# A nanobody against a putative Se/S carrier domain

The surface this binder covers is made of one side of a helix, some neighboring stretches of strand, and a loop rich in small residues. It belongs to a putative Se/S carrier protein-like domain-containing protein from Bacillota. The binder is a nanobody, a single antibody domain of 117 residues with three variable loops, CDR1, CDR2 and CDR3.

Target sequence: MNLDSYYVATFYSTNYALKCEKILKTKNLNIKLIPVPRQVSSNCGLAARFSPECLSIFLDLCKEGTIEVEGVYSVEKDGKSLTFTELDLT

Starting nanobody: QVQLQESGGGLVQAGGSLRLSCKASGITFSRNLMTWYRQAPGKERELVALIDSAGTIYTVDSVKGRFTISRDNVQNTVYLEMNNLKPEDTAVYYCNAWDNSRREHYWGQGTQVTVSS

Modelled complex:
């Protein structure tokens, strides 16, 4: 297993990304707003990066409607290459 | 060909002010998300402020009340007014444009801001 794995969430617009960041900060969850990676398709130039330990809580917040995302991707680093795999959130 | 040119950085004493500019060409500026990021030595690049095409403005908590982002769609320029500067604001500041029509980011080369105590 690659220990350099992380997750990226994409958003429908800037406001969704900002709301997500604010909510996760109030819950003391480490997330970083980043430029959306070129490897993913998004309608918003901001994405959120977070560590695997945050995934379960992040998905719970999505299910309850507290945050709303366009998509969530797992990112695996293998040497110099990054592989993006979209998670099925249904 | 898309180009972003930052300017206005420099050396300033703590408590001082700077105004950064980022002039964009080759993109449809009024439809773009414009963002300032900064990167201090040995640290990851971090978001500082943004302004989107709808006029939404956001600044991170560490600079809220001190930094102001604005845009001039006639001049295709985004500004970062930086007041009450602190040594921890020392970084290279980067302008980023998200071109919604191309779905691509464009970056400037960065401008150095150094705040002496």

Every structure and binding effect described here is computed, with nothing measured. Residues are numbered sequentially along each chain, without an antibody numbering scheme. All mutations are in the binder, and each variant is built on the best design so far and compared with it.

## The binder's variable loops

Leucine in place of Trp98, in CDR3, seems to hurt predicted binding. The mutation trades a broad aromatic ring for a smaller aliphatic group. Neither the starting design nor the variant can be placed reliably on the target, so no particular contact can be blamed.

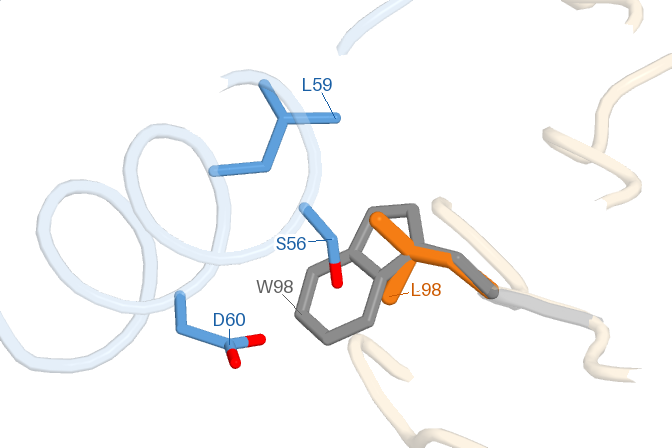
Leucine in place of Trp98 near target Ser56, Leu59 and Asp60, with the old side chain in gray, the new one in orange and target residues in blue. The close-ups each come from a single predicted structure, whose polar contacts are dashed; the discussion ignores those that don't recur across predictions.

With tyrosine in place of Thr56, in CDR2, the binder's modelled hold on the target loosens. Tyrosine offers much more surface for packing, but the binder's position is uncertain with either residue, and there is no dependable partner for the ring.

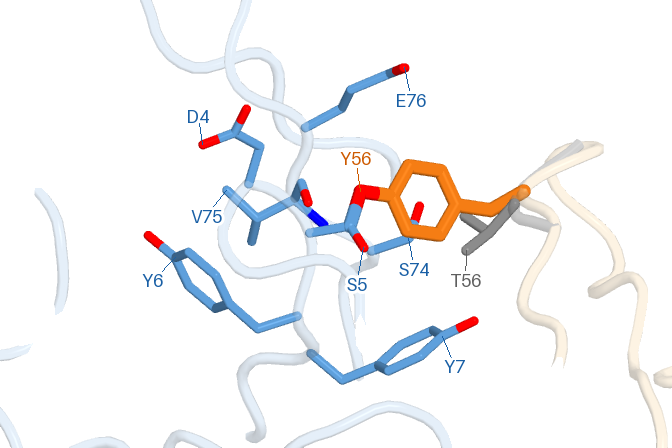
Tyrosine in place of Thr56, with target residues including Tyr6, Tyr7 and Glu76.

With threonine in place of Asp52, also in CDR2, predicted affinity moves downward. A negative charge gives way to a neutral, branched side chain. Both complexes are too uncertain to show why this matters.

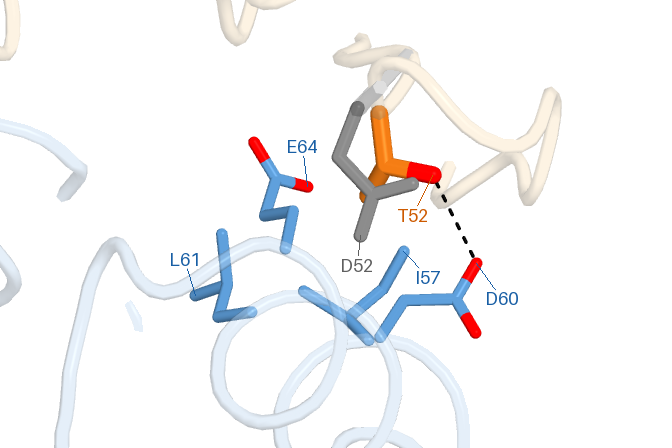
Threonine in place of Asp52, with target Ile57, Asp60, Leu61 and Glu64.

Lysine in place of Leu50 appears to harm binding in the prediction. This CDR2 position may prefer a compact hydrophobic residue to a long, charged one, though neither design has a settled position from which to check that.

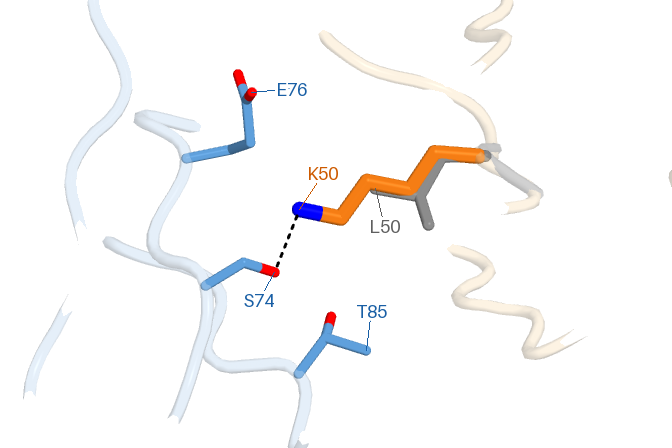
Lysine in place of Leu50, with target Ser74, Glu76 and Thr85.

With valine in place of Trp98 and isoleucine in place of Arg103, the computed grip weakens. CDR3 loses a large ring and a positive charge at once. The binding geometry remains unresolved, and the two effects cannot be separated.

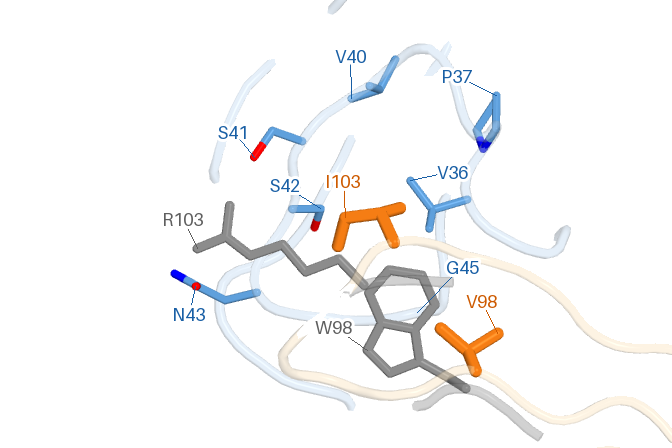
Valine in place of Trp98 and isoleucine in place of Arg103, with target residues including Val36, Ser42, Asn43 and Gly45.

Isoleucine in place of Leu33, in CDR1, lowers the expected affinity. The mutation only moves a branch closer to the backbone, and with no trustworthy complex before or after, the cost goes unexplained. The starting sequence remains the best design so far.

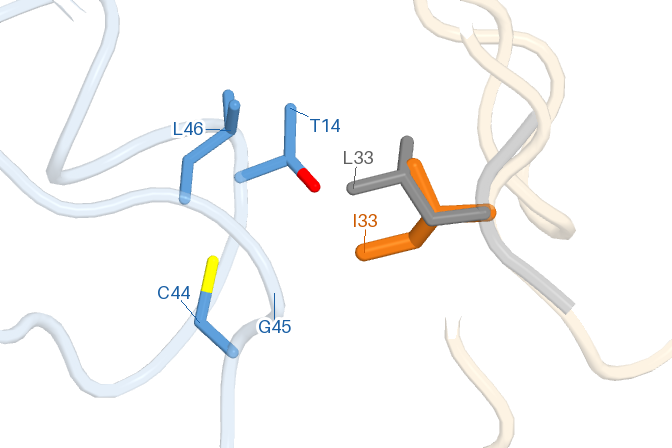
Isoleucine in place of Leu33, with target Thr14, Cys44, Gly45 and Leu46.

## CDR2 and the target helix

Proline in place of Ile57 seems to help predicted binding greatly, and it is carried forward. The binder now takes up a defined position, yet the proline itself makes no lasting contact with the target. Because proline restricts backbone rotation, one plausible reading is that it holds CDR2 in a shape that presents its neighbors well.

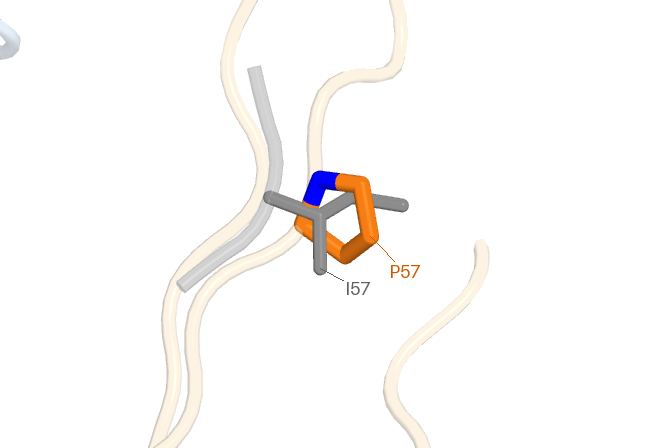
Proline in place of Ile57, with no target residue near enough to be drawn.

With arginine in place of Tyr58, the modelled hold loosens sharply. The tyrosine rests against target Leu18 and hydrogen bonds to target Glu21, both on the helix. Arginine might look like a natural partner for that glutamate, but the variant loses its defined placement. This suggests that a flat ring against the leucine is worth more here than an opposite charge.

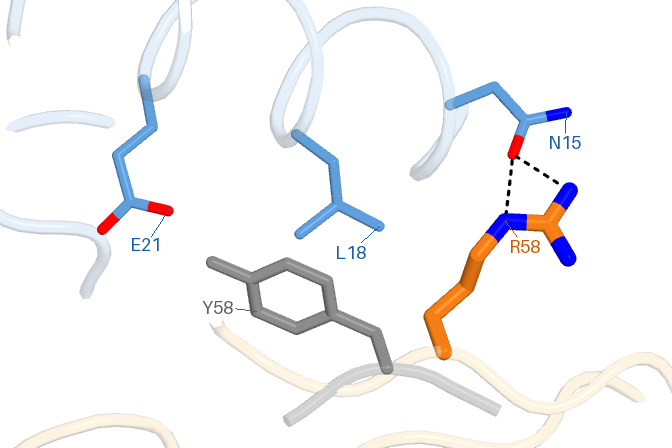
Arginine in place of Tyr58, with target Asn15, Leu18 and Glu21.

## CDR3 and the target loop

With aspartate in place of Asn100 and phenylalanine in place of His105, computed affinity falls a long way. The asparagine only grazes target Asn43, and the aspartate has no consistent contact. The histidine lies against target Pro35, Val36 and Gly45 and hydrogen bonds to the backbone of Val36 and Gly45.

Phenylalanine still meets target Pro35 and Val36, but it has no ring nitrogens to make those bonds. Their loss is a likely cause, although this variant does not isolate either mutation.

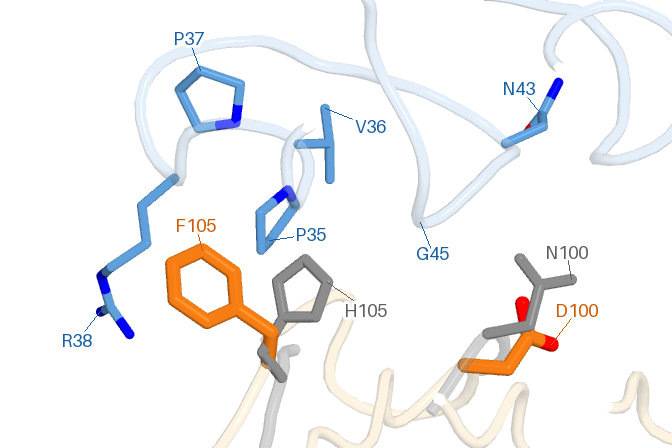
Aspartate in place of Asn100 and phenylalanine in place of His105, with target residues including Pro35, Val36, Asn43 and Gly45.

Leucine in place of Arg103 is predicted to help binding, and it joins Pro57 in the best design so far. The arginine presses against target Ser42 and hydrogen bonds to target Asn43, whereas leucine merely brushes Ser42. The contacts alone therefore do not explain the gain. Perhaps confining a long, charged side chain and stripping away some of its water costs more than the hydrogen bond repays.

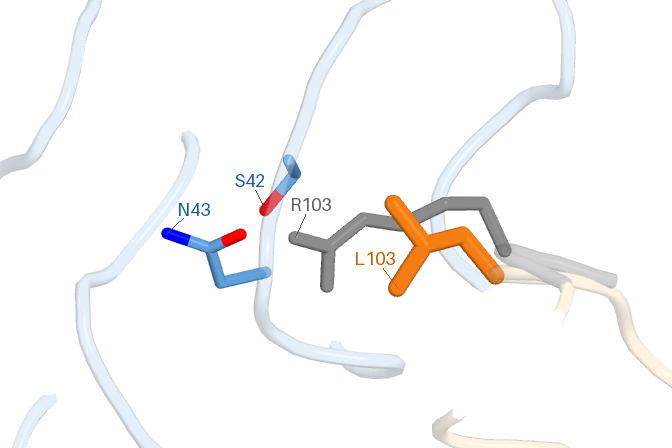
Leucine in place of Arg103, with target Ser42 and Asn43.

## The helix face and CDR1

With tyrosine in place of Leu50, the predicted hold becomes much looser. The leucine nestles against target Thr14 and Leu18, while the tyrosine variant has no reliable position on the target. The space beside the helix probably fits a medium aliphatic side chain and is crowded by a longer, rigid ring.

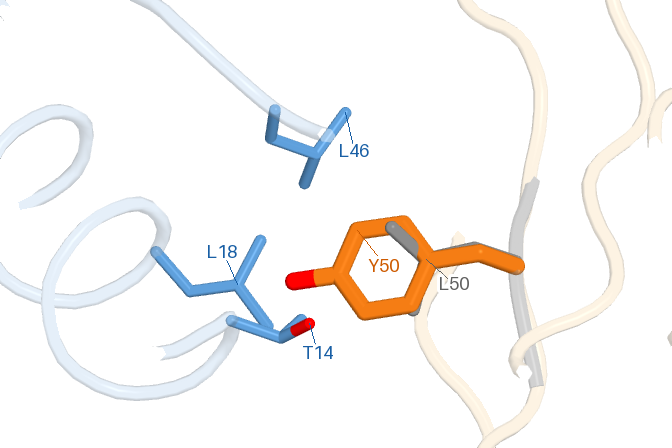
Tyrosine in place of Leu50, with target Thr14, Leu18 and Leu46.

With histidine in place of Tyr58, expected affinity hardly moves, so the best design so far keeps its tyrosine. Histidine preserves the packing against target Leu18 but gives up the hydrogen bond to target Glu21. That bond appears to be dispensable as long as a ring covers the leucine.

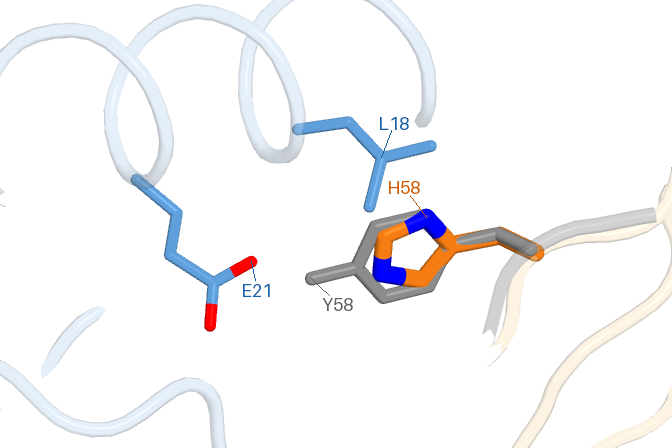
Histidine in place of Tyr58, with target Leu18 and Glu21.

Valine in place of Phe29, in CDR1, seems to hurt modelled binding. Neither side chain keeps in contact with the target, yet the variant docks differently. A phenylalanine here often packs into the antibody's own structure, so shrinking it may act indirectly through loop shape.

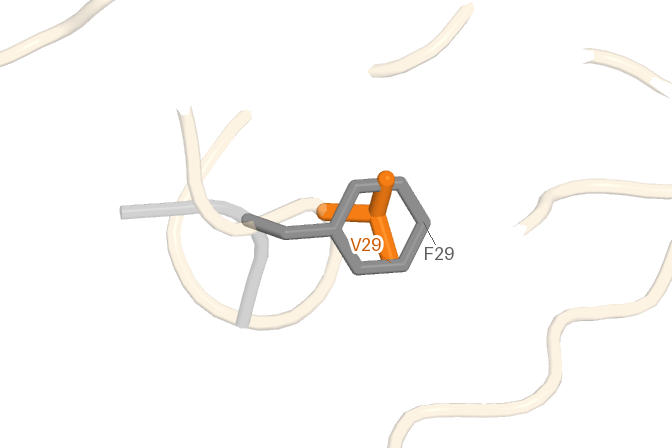
Valine in place of Phe29, with no target residue close enough to appear.

With valine in place of Phe29 and histidine in place of Tyr58 together, the computed hold tightens, and both are carried forward. As in the single variants, the valine has no regular target partner, and the histidine rests on target Leu18 without the tyrosine's bond to Glu21.

These contacts do not reveal why an unfavorable mutation and a neutral one combine into a gain. The benefit belongs to the pair, a reminder that the effects of single mutations need not add up.

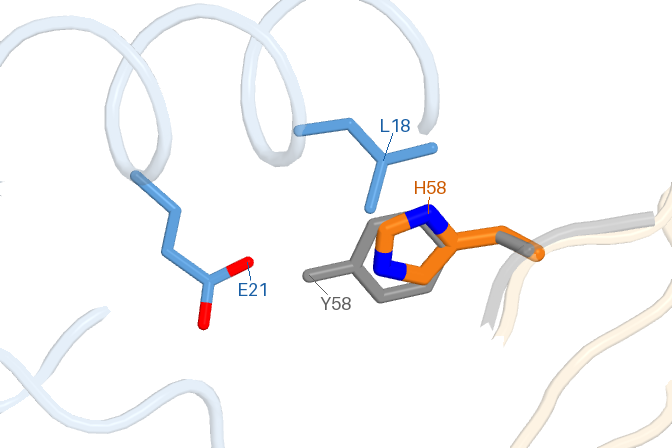
Histidine in place of Tyr58 in the paired variant, with target Leu18 and Glu21.

## Where the target loop meets the helix

With valine in place of Leu103, predicted affinity moves downward. Leucine lightly touches target Ser42 and Asn43, and the shorter valine reaches only Ser42. Binder His105 also loses its hydrogen bond to the backbone of target Gly45. Valine branches right beside the backbone and may shift CDR3 enough to disturb that nearby bond.

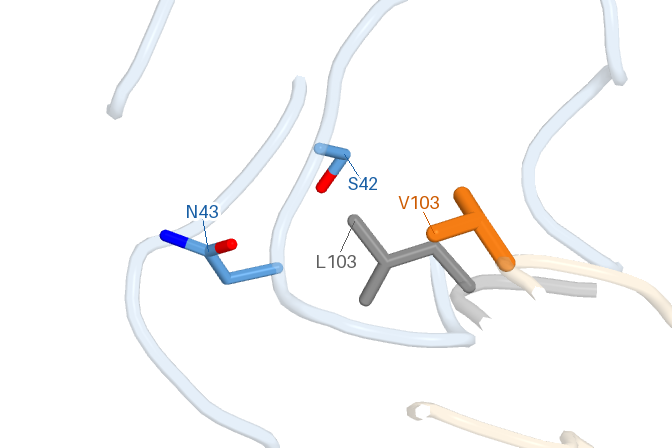
Valine in place of Leu103, with target Ser42 and Asn43.

Tyrosine in place of Asp52, together with arginine in place of Trp98, seems to hurt computed binding badly. The aspartate only skims target Asn15, while the tryptophan spreads across target Val36, Cys44 and Gly45. With both replaced, the binder no longer settles into a clear position. Losing the broad ring is a plausible cause, but the added bulk at binder position 52 could matter as well.

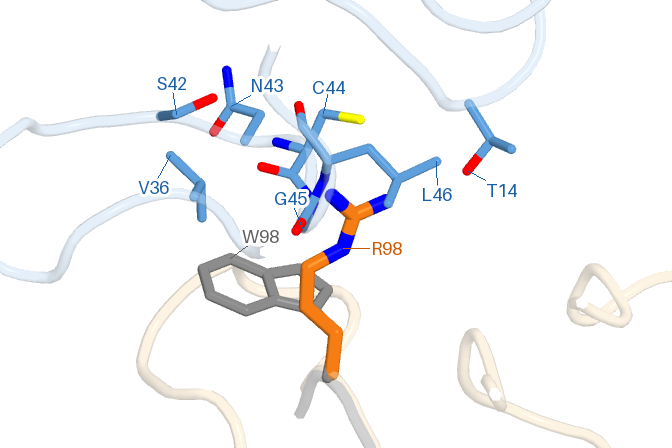
Arginine in place of Trp98, with target residues including Val36, Cys44 and Gly45.

With leucine in place of Asp52, the modelled grip slackens greatly. The binder docks differently, and the light touch on target Asn15 gives way to packing against target Asp60, Leu61 and Glu64, outside the previous site. More contact for one residue need not mean a better interface. The aspartate may matter by favoring the earlier orientation or by supporting the shape of CDR2.

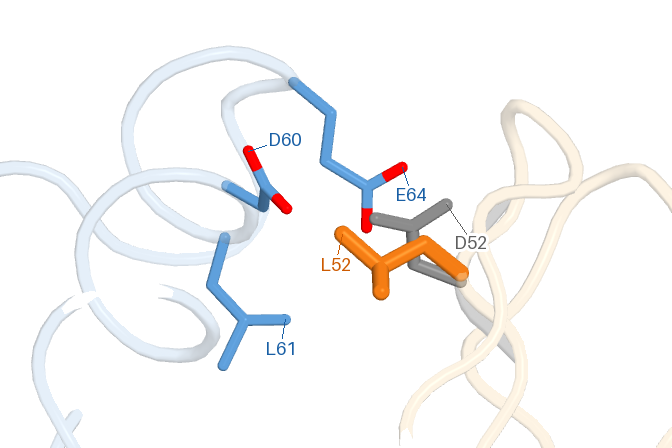
Leucine in place of Asp52, with target Asp60, Leu61 and Glu64.

With asparagine in place of Ser53 and lysine in place of Leu103, expected affinity drops steeply. Binder position 53 has no persistent target contact either way. Lysine exchanges the leucine's glancing contacts with target Ser42 and Asn43 for a hydrogen bond to Asn43, while binder His105 again loses its bond to target Gly45. That looks like a poor trade, though a contribution from the new asparagine cannot be excluded.

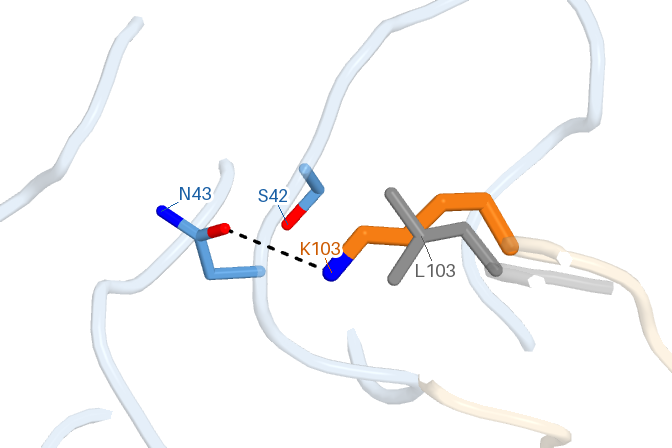
Lysine in place of Leu103, with target Ser42 and Asn43.

Tyrosine in place of His105 is predicted to hurt binding. The tyrosine keeps the packing against target Pro35 and Val36, and it adds both packing and a backbone hydrogen bond with target Arg38. However, the histidine's bonds to the backbone of target Val36 and Gly45 disappear, and binder Leu33 no longer rests on Gly45. The new contacts apparently do not make up for the close fit to the loop.

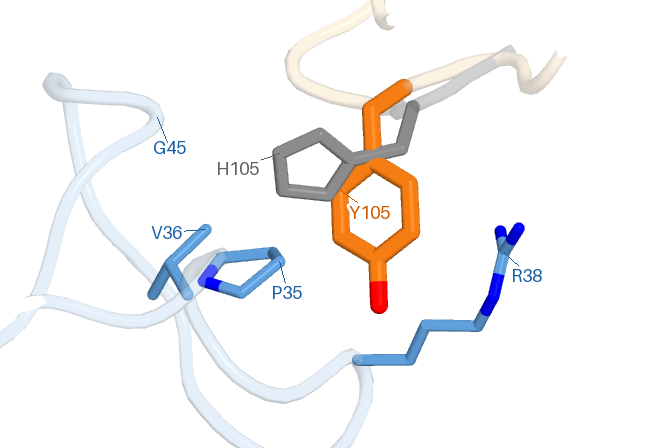
Tyrosine in place of His105, with target Pro35, Val36, Arg38 and Gly45.

## The whole interface

The best design overall has valine in place of Phe29, proline in place of Ile57, histidine in place of Tyr58 and leucine in place of Arg103. It is predicted to bind far better than the starting nanobody, and its interface is modelled with confidence.

Final sequence: QVQLQESGGGLVQAGGSLRLSCKASGITVSRNLMTWYRQAPGKERELVALIDSAGTPHTVDSVKGRFTISRDNVQNTVYLEMNNLKPEDTAVYYCNAWDNSRLEHYWGQGTQVTVSS

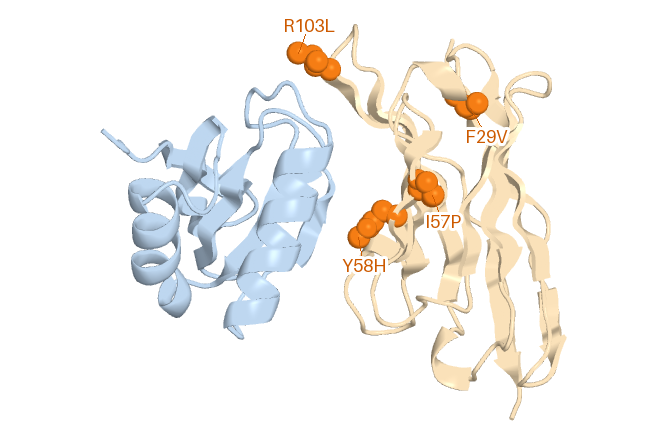
The final complex, with the target in pale blue, the binder in pale orange and the side chains that differ from the start as orange spheres.

At the target loop, the predictions favor a broad ring alongside a smaller polar one. Binder Trp98 covers target Val36, Cys44 and Gly45, while binder His105 lies against target Pro35 and bonds to the backbone of Val36 and Gly45. Binder Leu33 adds packing on target Gly45, and leucine is the preferred residue of those tried at binder position 103.

At the helix, they favor a compact hydrophobic side chain, binder Leu50, against target Thr14, and a ring at binder position 58 against target Leu18. Proline at binder position 57 brings the largest predicted gain without any lasting contact of its own, and binder Val29 is favored only alongside His58.

The framework, which these variants leave untested, completes the modelled interface. Binder Tyr37 and Trp107 meet target Pro35, binder Leu47 meets target Leu33, and binder Arg45 makes a backbone hydrogen bond with target Lys32. Acidic side chains supply salt bridges, from binder Glu44 to target Lys32 and Arg49 and from binder Asp61 to target Lys25.

On the binder, the predictions argue against lysine or tyrosine at position 50, arginine at 58, positive charge or valine at 103, and larger rings at 105. They also disfavor every tested variant that replaces Asp52 or Trp98. Above all, they favor preserving the hydrogen bonds to the target loop's backbone over adding new contacts at their expense.